User: The target is a universal stress protein from Desulfovibrionaceae.

Target sequence: MSPQVETILLAVDFSEAAQYLAEYATIFAKGLGARLLVLYVSPSMNRYASLYVPPQSIRTLVDQILEGANRVMGEFMDARFADMAAEGRVEYGYAPEKILEVARKAGVDMIIMGTHGRRGVDRIPFGSVAEKVVKTATVPVLTVRPV

Starting minibinder sequence: MFKVKIDGGKYAMKIFRRDGKTILRIVIRRDKKTGEVLDYIEIAIPDDDPEMEEFYDKIAALAVKAAAKQQ

In silico complex, binder last:
């Protein structure tokens, strides 16, 4: 009897590739009888703190970025997954760690994510986020290169 | 590693080991002139279990279905 895949995590960054990945996620979720947990990880602002931005301004900026990300997530979910068992979630932090943390806490059975090498400049199949997730994950990880 | 042709040879699947994991790679598109792989997907499976062969078949079929719809 095959392993049961009840929950699939789809990690997106809302690039052009997000629609491409959504089709893979849809087909896999329907084919495996799984629900989708769609995750976007907003980068940590610690990186920007060294750019001479006051702490209060950083917090306001982070709030605005997360509010915007939640709006984009809502639109993406409505456009792509309205007729499916799917939940959108926005997190804040270091993407590989957050993807793995959310996957563990939500008990996901499979991860779907893209690789994002620059076309024509870098033909390596994995980005650093995908490489770290694949190396550490305890569940199957599907990686999809953009066309 | 061995190769398996899918969908009448339109897609090729390779199964191999990398970093202690079983990797299922499905080649989606090649350059017609050079044969260079342009697109593929990979499924990295952390535990190698004999029951996973049926899972590989199902994953490959879904991957082909998804790839075909993108074209």
């Amino acid at each position: 009897m095959s392993p049961q895949v009840e929950t699939i995590l789809l990690a997106v960054d809302f690039s052009e590739a997000a629609q491409y990945l959504a089709e893979y996620a849809t087909i896999f979720a329907k084919g495996l009888g799984a629900r989708l947990l769609v995750l976007y990880v907003s980068p940590s602002m610690n990186r920007y703190a060294s750019l001479y931005v006051p702490p209060q301004s950083i917090r306001t900026l982070v709030d605005q970025i997360l509010e915007g990300a939640n709006r984009v997530m809502g639109e993406f979910m409505d456009a792509r997954f309205a007729d499916m068992a799917a939940e959108g979630r926005v997190e804040y932090g270091y993407a590989p760690e957050k993807i793995l943390e959310v996957a563990r806490k939500a008990g996901v059975d499979m991860i779907i994510m893209g690789t994002h090498g620059r076309r024509g400049v870098d033909r390596i199949p994995f980005g650093s986020v995908a490489e770290k997730v694949v190396k550490t994950a305890t569940v199957p990880v599907l990686t999809v290169r953009p066309v | 590693m061995f190769k398996v042709k899918i969908d009448g040879g339109k897609y090729a699947m390779k199964i191999f080991r990398r970093d202690g994991k079983t990797i299922l790679r499905i080649v989606i598109r090649r350059d017609k002139k050079t044969g260079e792989v342009l697109d593929y997907i990979e499924i990295a499976i952390p535990d190698d279990d004999p029951e996973m062969e049926e899972f590989y078949d199902k994953i490959a079929a879904l991957a082909v279905k998804a790839a075909a719809k993108q074209q």

Expert: All structures and binding outcomes discussed here are computed predictions, not measurements.

User: Is changing the binder's methionine 13 to glutamate deleterious to binding?

Expert: Yes, it is predicted to be deleterious. Position 13, in the binder's second strand, makes no steady target contact with either side chain. Elsewhere, binder Tyr40 loses its backbone hydrogen bond to target Arg145, while binder Lys21 and Ala44 gain contact with target Val134. The harm seems indirect.

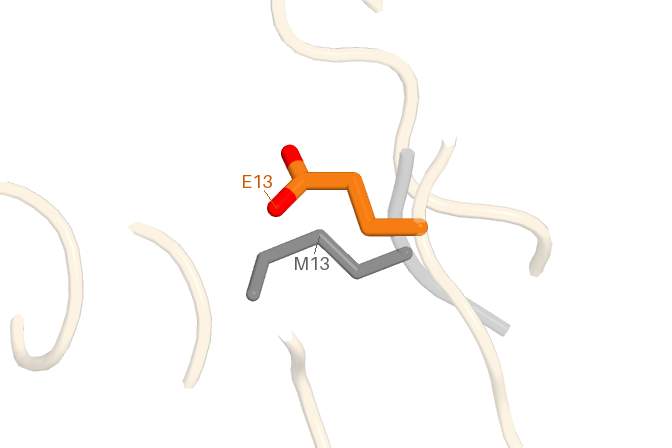
Methionine 13 to glutamate, old side chain gray and new orange, with no target residue (blue in close-ups) near enough to draw. Only one of the repeated predictions is pictured each time, with dashes for its possible hydrogen bonds; the description keeps to bonds found in a majority of the models.

User: True or false: the mutant with arginine 29 to proline, glutamate 42 to leucine and leucine 62 to isoleucine would outperform the running best.

Expert: False, it is predicted to underperform. In the binder's fourth strand, Leu42 keeps the backbone pairing with target Thr143 and adds packing against target Pro125 and Phe126. In its helix, Ile62 touches the same residues as leucine. Pro29 has no steady target contact, though proline could disturb the binder's third strand. No single substitution can be blamed.

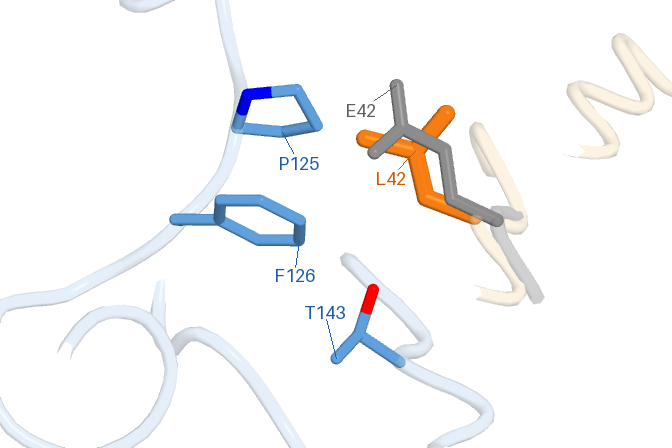
Glutamate 42 to leucine, with target Pro125, Phe126 and Thr143.

User: Does the mutant with alanine 44 to isoleucine, lysine 58 to asparagine and alanine 63 to phenylalanine bind less well?

Expert: Yes, far less well in the prediction, which finds no reliable binding arrangement. Originally, binder Ala44 pairs its backbone with target Val141, binder Lys58 hydrogen bonds to the backbone of target Gly31, and binder Ala63 grazes target Tyr24 and Phe28. Added bulk may crowd the interface, or the shorter asparagine may fall out of reach.

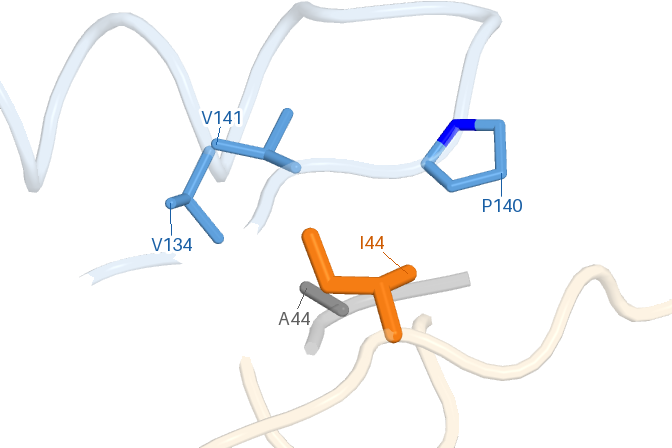
Alanine 44 to isoleucine, overlaid on the earlier pose, with target Val134, Pro140 and Val141.

User: Is glutamate 42 to isoleucine a neutral change?

Expert: No, it is predicted to be highly detrimental. Binder Glu42 pairs with target Thr143 through the backbone, and this mutant cannot be placed confidently. Isoleucine offers the same backbone groups, so that contact does not explain the loss.

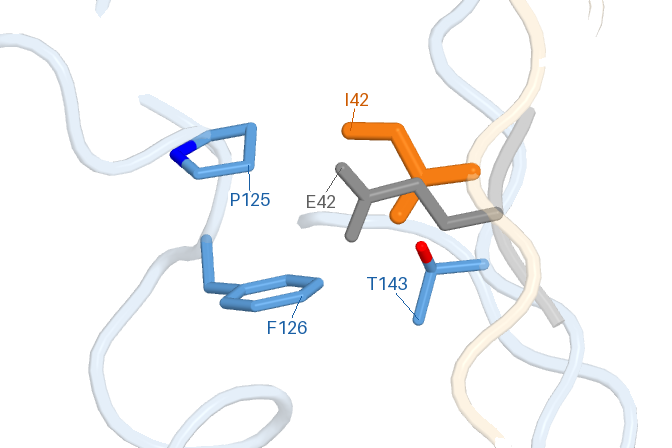
Glutamate 42 to isoleucine, with target Pro125, Phe126 and Thr143.

User: Would glutamate 51 to methionine, leucine 62 to tryptophan and lysine 69 to tyrosine make a stronger or weaker candidate?

Expert: Much weaker, the prediction suggests, with no dependable pose. The binder's loop residue Glu51 only brushes target Met1, but its Leu62 nestles against target Ile27, Phe28, Gly31 and Leu32, and its Lys69 forms a salt bridge with target Glu23. Tryptophan may be too large for that patch, and tyrosine removes the charge; either could contribute.

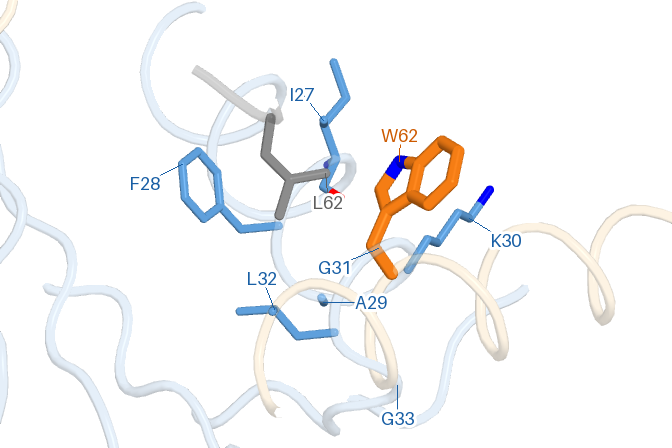
Leucine 62 to tryptophan, overlaid on the earlier pose, with target Ile27 through Gly33.

User: Predict the consequence of lysine 14 to leucine for target engagement.

Expert: Stronger engagement is predicted, and this mutant becomes the running best. Neither residue at this second-strand position steadily touches the target, and binder Tyr40 loses its backbone bond to target Arg145, so the contacts do not explain the gain. Leucine may help the binder's own fold.

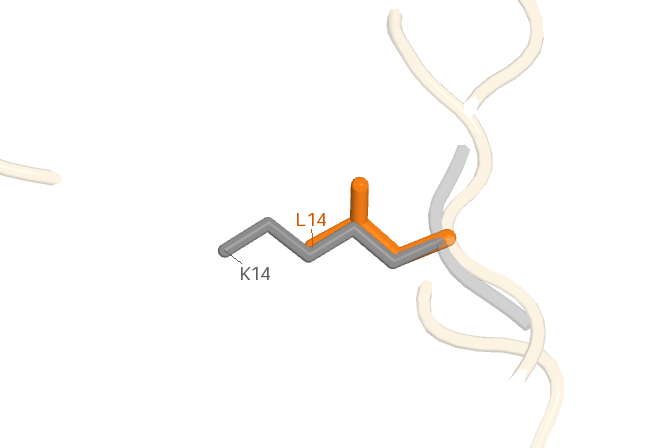
Lysine 14 to leucine, with no target residue near enough to draw.

User: With Leu14 carried forward, is lysine 69 to arginine deleterious?

Expert: No, it is predicted to be neutral, and lysine stays. In the running best, binder Lys69 simply rests against target Glu23. Arginine forms a salt bridge there and reaches target Ile27, but the two long, positive side chains appear about equally suitable.

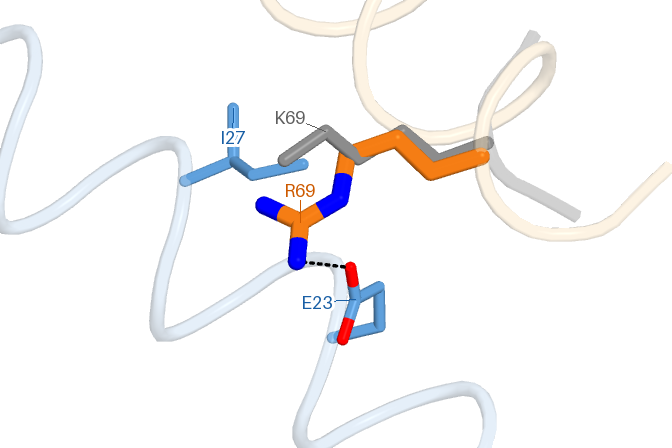
Lysine 69 to arginine, with target Glu23 and Ile27.

User: True or false: methionine 13 to glutamate, now beside Leu14, would outperform the running best.

Expert: False, it is predicted to underperform badly. Position 13 still has no steady target contact, and binder Lys21 loses its packing against target Lys135. That seems too little to explain the drop; perhaps a charge here unsettles the binder's fold.

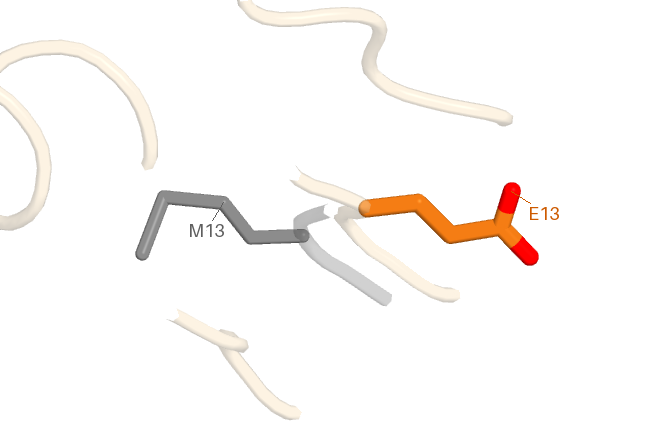
Methionine 13 to glutamate, with no target residue within drawing range.

User: Does the mutant with phenylalanine 16 to tryptophan, arginine 17 to lysine and glutamine 71 to arginine bind less well?

Expert: No, it is expected to bind about as well, and is not kept. The two second-strand substitutions are conservative, the third is at the binder's tip, and none steadily contacts the target. Binder Ile43 gains packing against target Pro140 and Val141 without evident benefit.

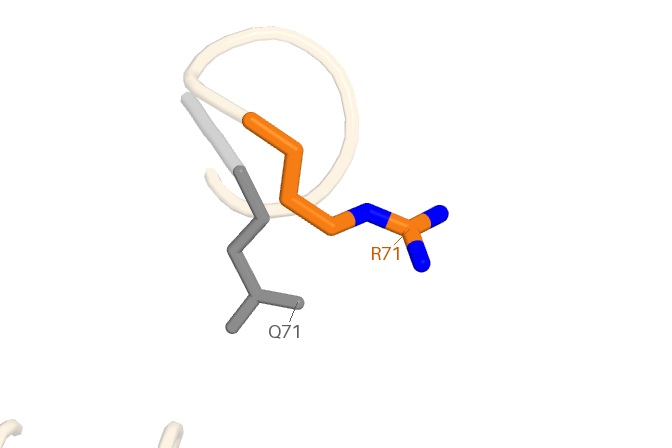
Glutamine 71 to arginine, with no target residue close enough to show.

User: Is combining tyrosine 11 to valine, phenylalanine 16 to tryptophan and lysine 69 to arginine neutral?

Expert: No, it is predicted to be detrimental. Binder positions 11 and 16 stay off the interface, while Arg69 lies against target Glu23 and Ile27. Binder Glu42 gains a salt bridge to target Arg145, but binder Phe55 loses target Val5. Val11 is a suspect because the other substitutions appear in neutral mutants, though it is not isolated.

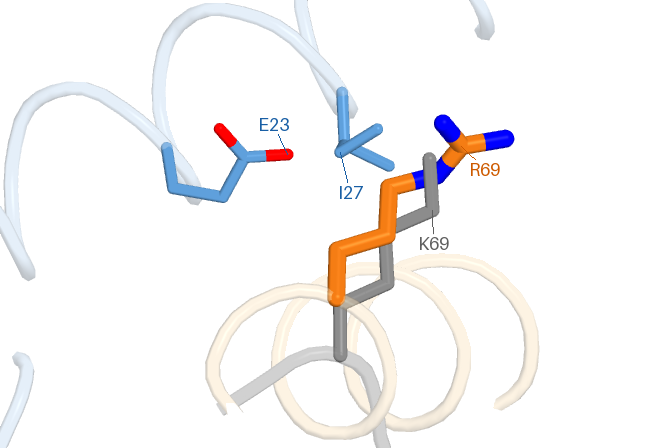
Lysine 69 to arginine, beside target Glu23 and Ile27.

User: Would lysine 69 to methionine make a stronger or weaker candidate?

Expert: Far weaker, by prediction. Binder Met69 touches target Ile27 instead of Glu23. Binder Ile41 also loses target Val144, and binder Lys58 its bond to target Gly31, although hydrogen bonds form elsewhere. Since arginine is tolerated, a positive charge near target Glu23 probably matters.

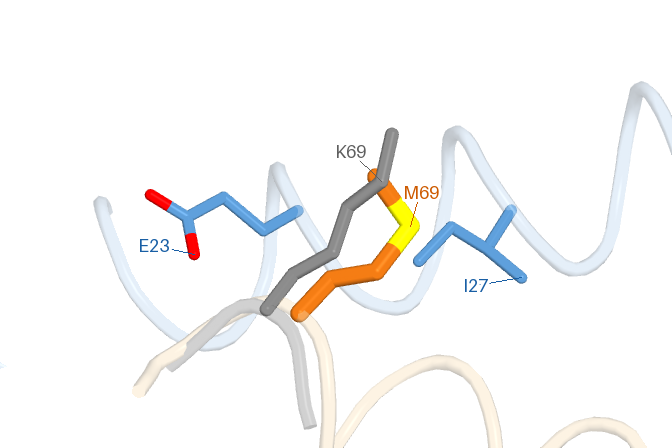
Lysine 69 to methionine, with target Glu23 and Ile27.

User: Predict the consequence of glutamate 42 to threonine.

Expert: Much weaker engagement is expected. The backbone pairing with target Thr143 gives way to an uncertain placement. Threonine usually suits strands, so strand preference alone seems insufficient here.

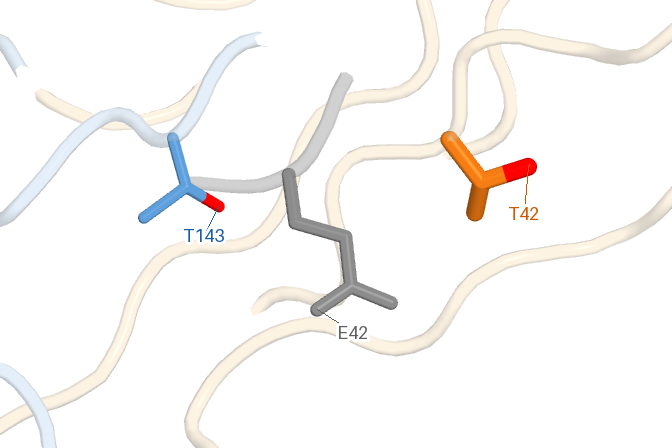
Glutamate 42 to threonine, overlaid on the earlier pose, with target Thr143.

User: Is combining arginine 17 to lysine, aspartate 39 to alanine and glutamate 54 to arginine deleterious?

Expert: No, it is modelled as neutral, and the running best stands. In the binder's fourth strand, Ala39 gives up a hydrogen bond to target Tyr20, while neighbouring Tyr40 regains its backbone bond to target Arg145. Binder position 54 loses only glancing contact with target Met1 and Ser2, and 17 stays off the interface. The lost contacts seem dispensable or compensated.

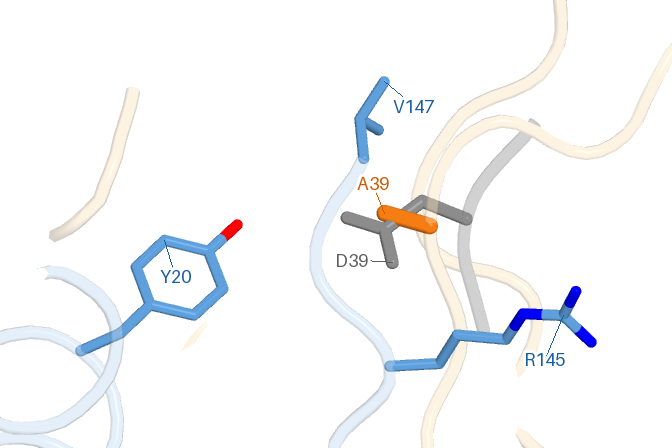
Aspartate 39 to alanine, with target Tyr20, Arg145 and Val147.

User: True or false: the glutamate 42 to glutamine mutant would outperform the running best.

Expert: False, it is predicted to fall far short, with no trustworthy pose. Glutamine has nearly glutamate's shape without its charge, suggesting that the charge helps, although the backbone pairing with target Thr143 does not show why. The earlier Leu42 mutant fares worse but keeps a pose, so charge is not strictly required for docking.

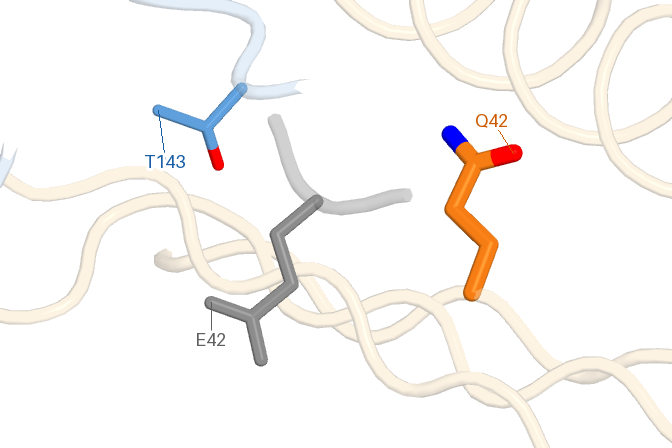
Glutamate 42 to glutamine, overlaid on the earlier pose, with target Thr143.

User: Does the aspartate 39 to glutamine mutant bind less well?

Expert: No, predicted binding is about the same, and aspartate stays. Binder Gln39 leans on target Tyr20 instead of hydrogen bonding to it, and binder Tyr40 regains its backbone bond to target Arg145. This position appears not to need a charge.

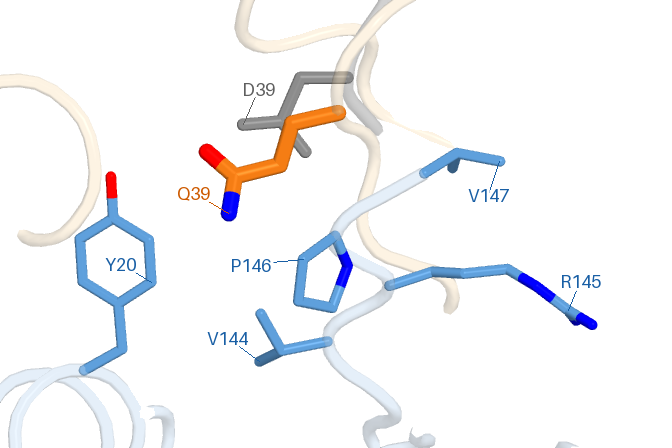
Aspartate 39 to glutamine, with target Tyr20 and Val144 through Val147.

User: Is combining methionine 13 to glutamate, glutamate 51 to alanine and glutamine 71 to arginine neutral?

Expert: No, it is predicted to be severely detrimental. The pose shifts: binder Glu13 now pairs with target Thr143, and binder Ile41 loses target Tyr24 and Leu142. Binder Ala51 trades a hydrogen bond to target Met1 for packing against Met1 and Ser2, while binder Arg71 makes no steady contact. Glu13 is the likeliest cause, being harmful alone.

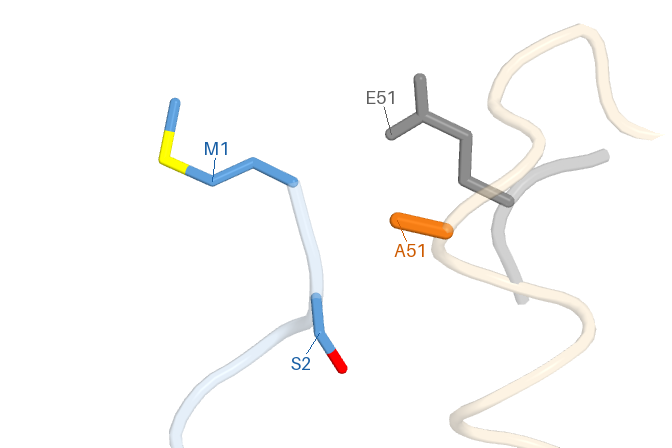
Glutamate 51 to alanine, with target Met1 and Ser2.

User: Would aspartate 39 to tyrosine, glutamate 54 to methionine and phenylalanine 55 to valine make a stronger or weaker candidate?

Expert: Weaker, according to the prediction. In the binder's helix, Phe55 covers target Pro3, Val5 and Pro140, whereas neither Val55 nor Met54 holds a contact. Binder Tyr39 packs against target Tyr20, Arg145 and Pro146, but binder Gln70 loses its bond to that tyrosine's backbone. Losing the Phe55 ring plausibly outweighs the gains, though the effects are not separated.

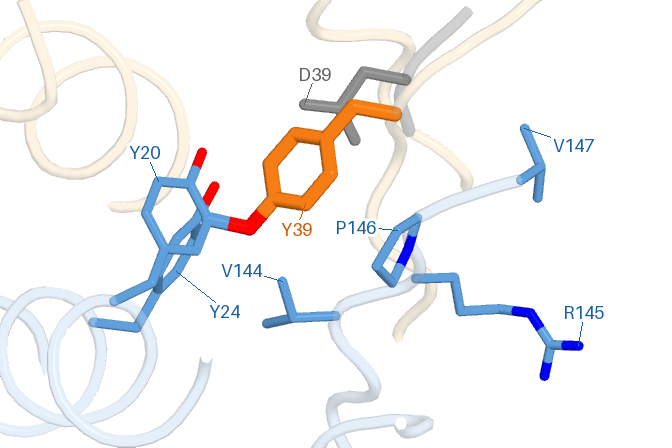
Aspartate 39 to tyrosine, with target Tyr20, Tyr24 and Val144 through Val147.

User: Predict the consequence of lysine 21 to glutamine.

Expert: Essentially no change in engagement is expected, so lysine remains. From the binder's third strand, Lys21 touches target Lys135 and hydrogen bonds to the backbone of target Ala137. Glutamine bonds to the backbone of target Val134 instead, apparently a fair exchange.

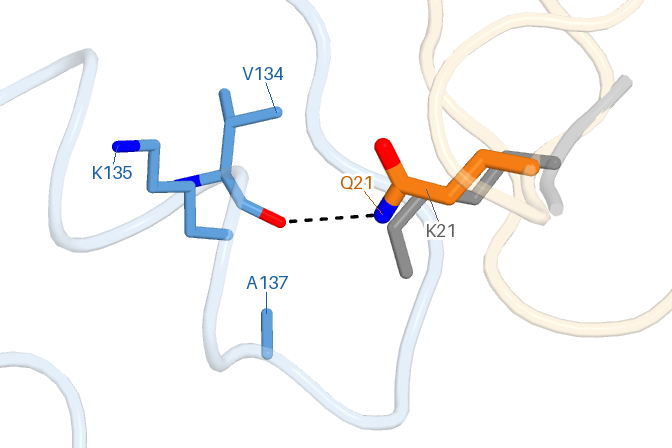
Lysine 21 to glutamine, with target Val134, Lys135 and Ala137.

User: Is combining alanine 44 to methionine, isoleucine 59 to valine and lysine 69 to arginine deleterious?

Expert: No, it is predicted to be advantageous, and becomes the running best. Binder Met44 keeps the backbone bond to target Val141 and adds hydrophobic packing against target Val134 and Val141. Binder Val59 still meets target Phe28, while binder Arg69 forms a salt bridge with target Glu23 and touches Ile27. The flexible methionine may fit the two target valines well, but the credit belongs to the combination.

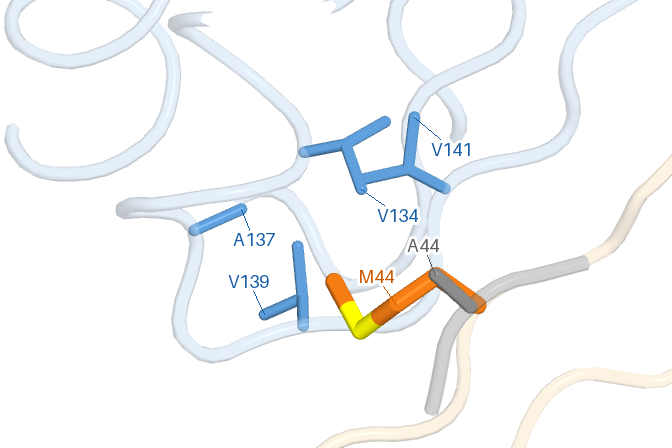
Alanine 44 to methionine, with target Val134, Ala137, Val139 and Val141.

User: Which design is best overall?

Expert: The best carries Leu14, Met44, Val59 and Arg69. It is predicted to bind better than the start, with a confidently modelled interface.

Final sequence: MFKVKIDGGKYAMLIFRRDGKTILRIVIRRDKKTGEVLDYIEIMIPDDDPEMEEFYDKVAALAVKAAARQQ

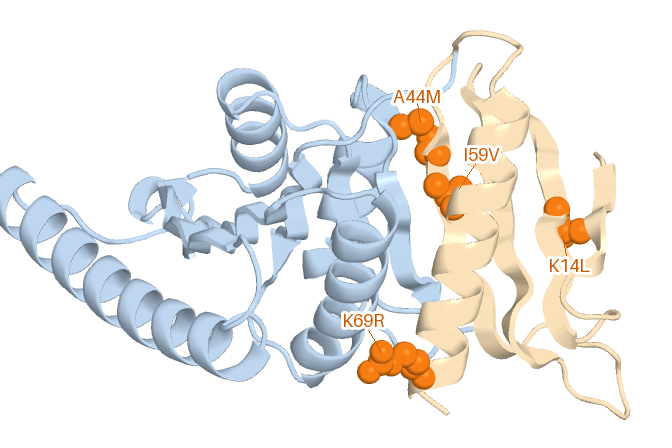
The final complex, target pale blue and binder pale orange, with side chains that differ from the start as orange spheres.

User: What does this target want from a binder?

Expert: The predictions favor a strand and a helix working together. The binder's fourth strand pairs its backbone with target Val141 and Thr143, with glutamate preferred at 42. Its hydrophobic Ile41, Ile43 and Met44 together cover target Tyr24, Val134, Val141, Leu142 and Val144.

Along the binder's helix, they favor an aromatic ring at 55 against target Pro3, Val5 and Pro140, moderately sized aliphatic residues at 59 and 62 around target Phe28, and lysine or arginine at 69 beside target Glu23. Away from the interface, leucine is favored over lysine at binder position 14, while positions 21 and 39 allow some variety.

They argue against glutamate at binder position 13, replacing Glu42, or removing the positive charge at 69. Proline at 29, bulky aromatics at 62 or 63 and a smaller residue at 55 also look risky, though that evidence comes only from combined substitutions.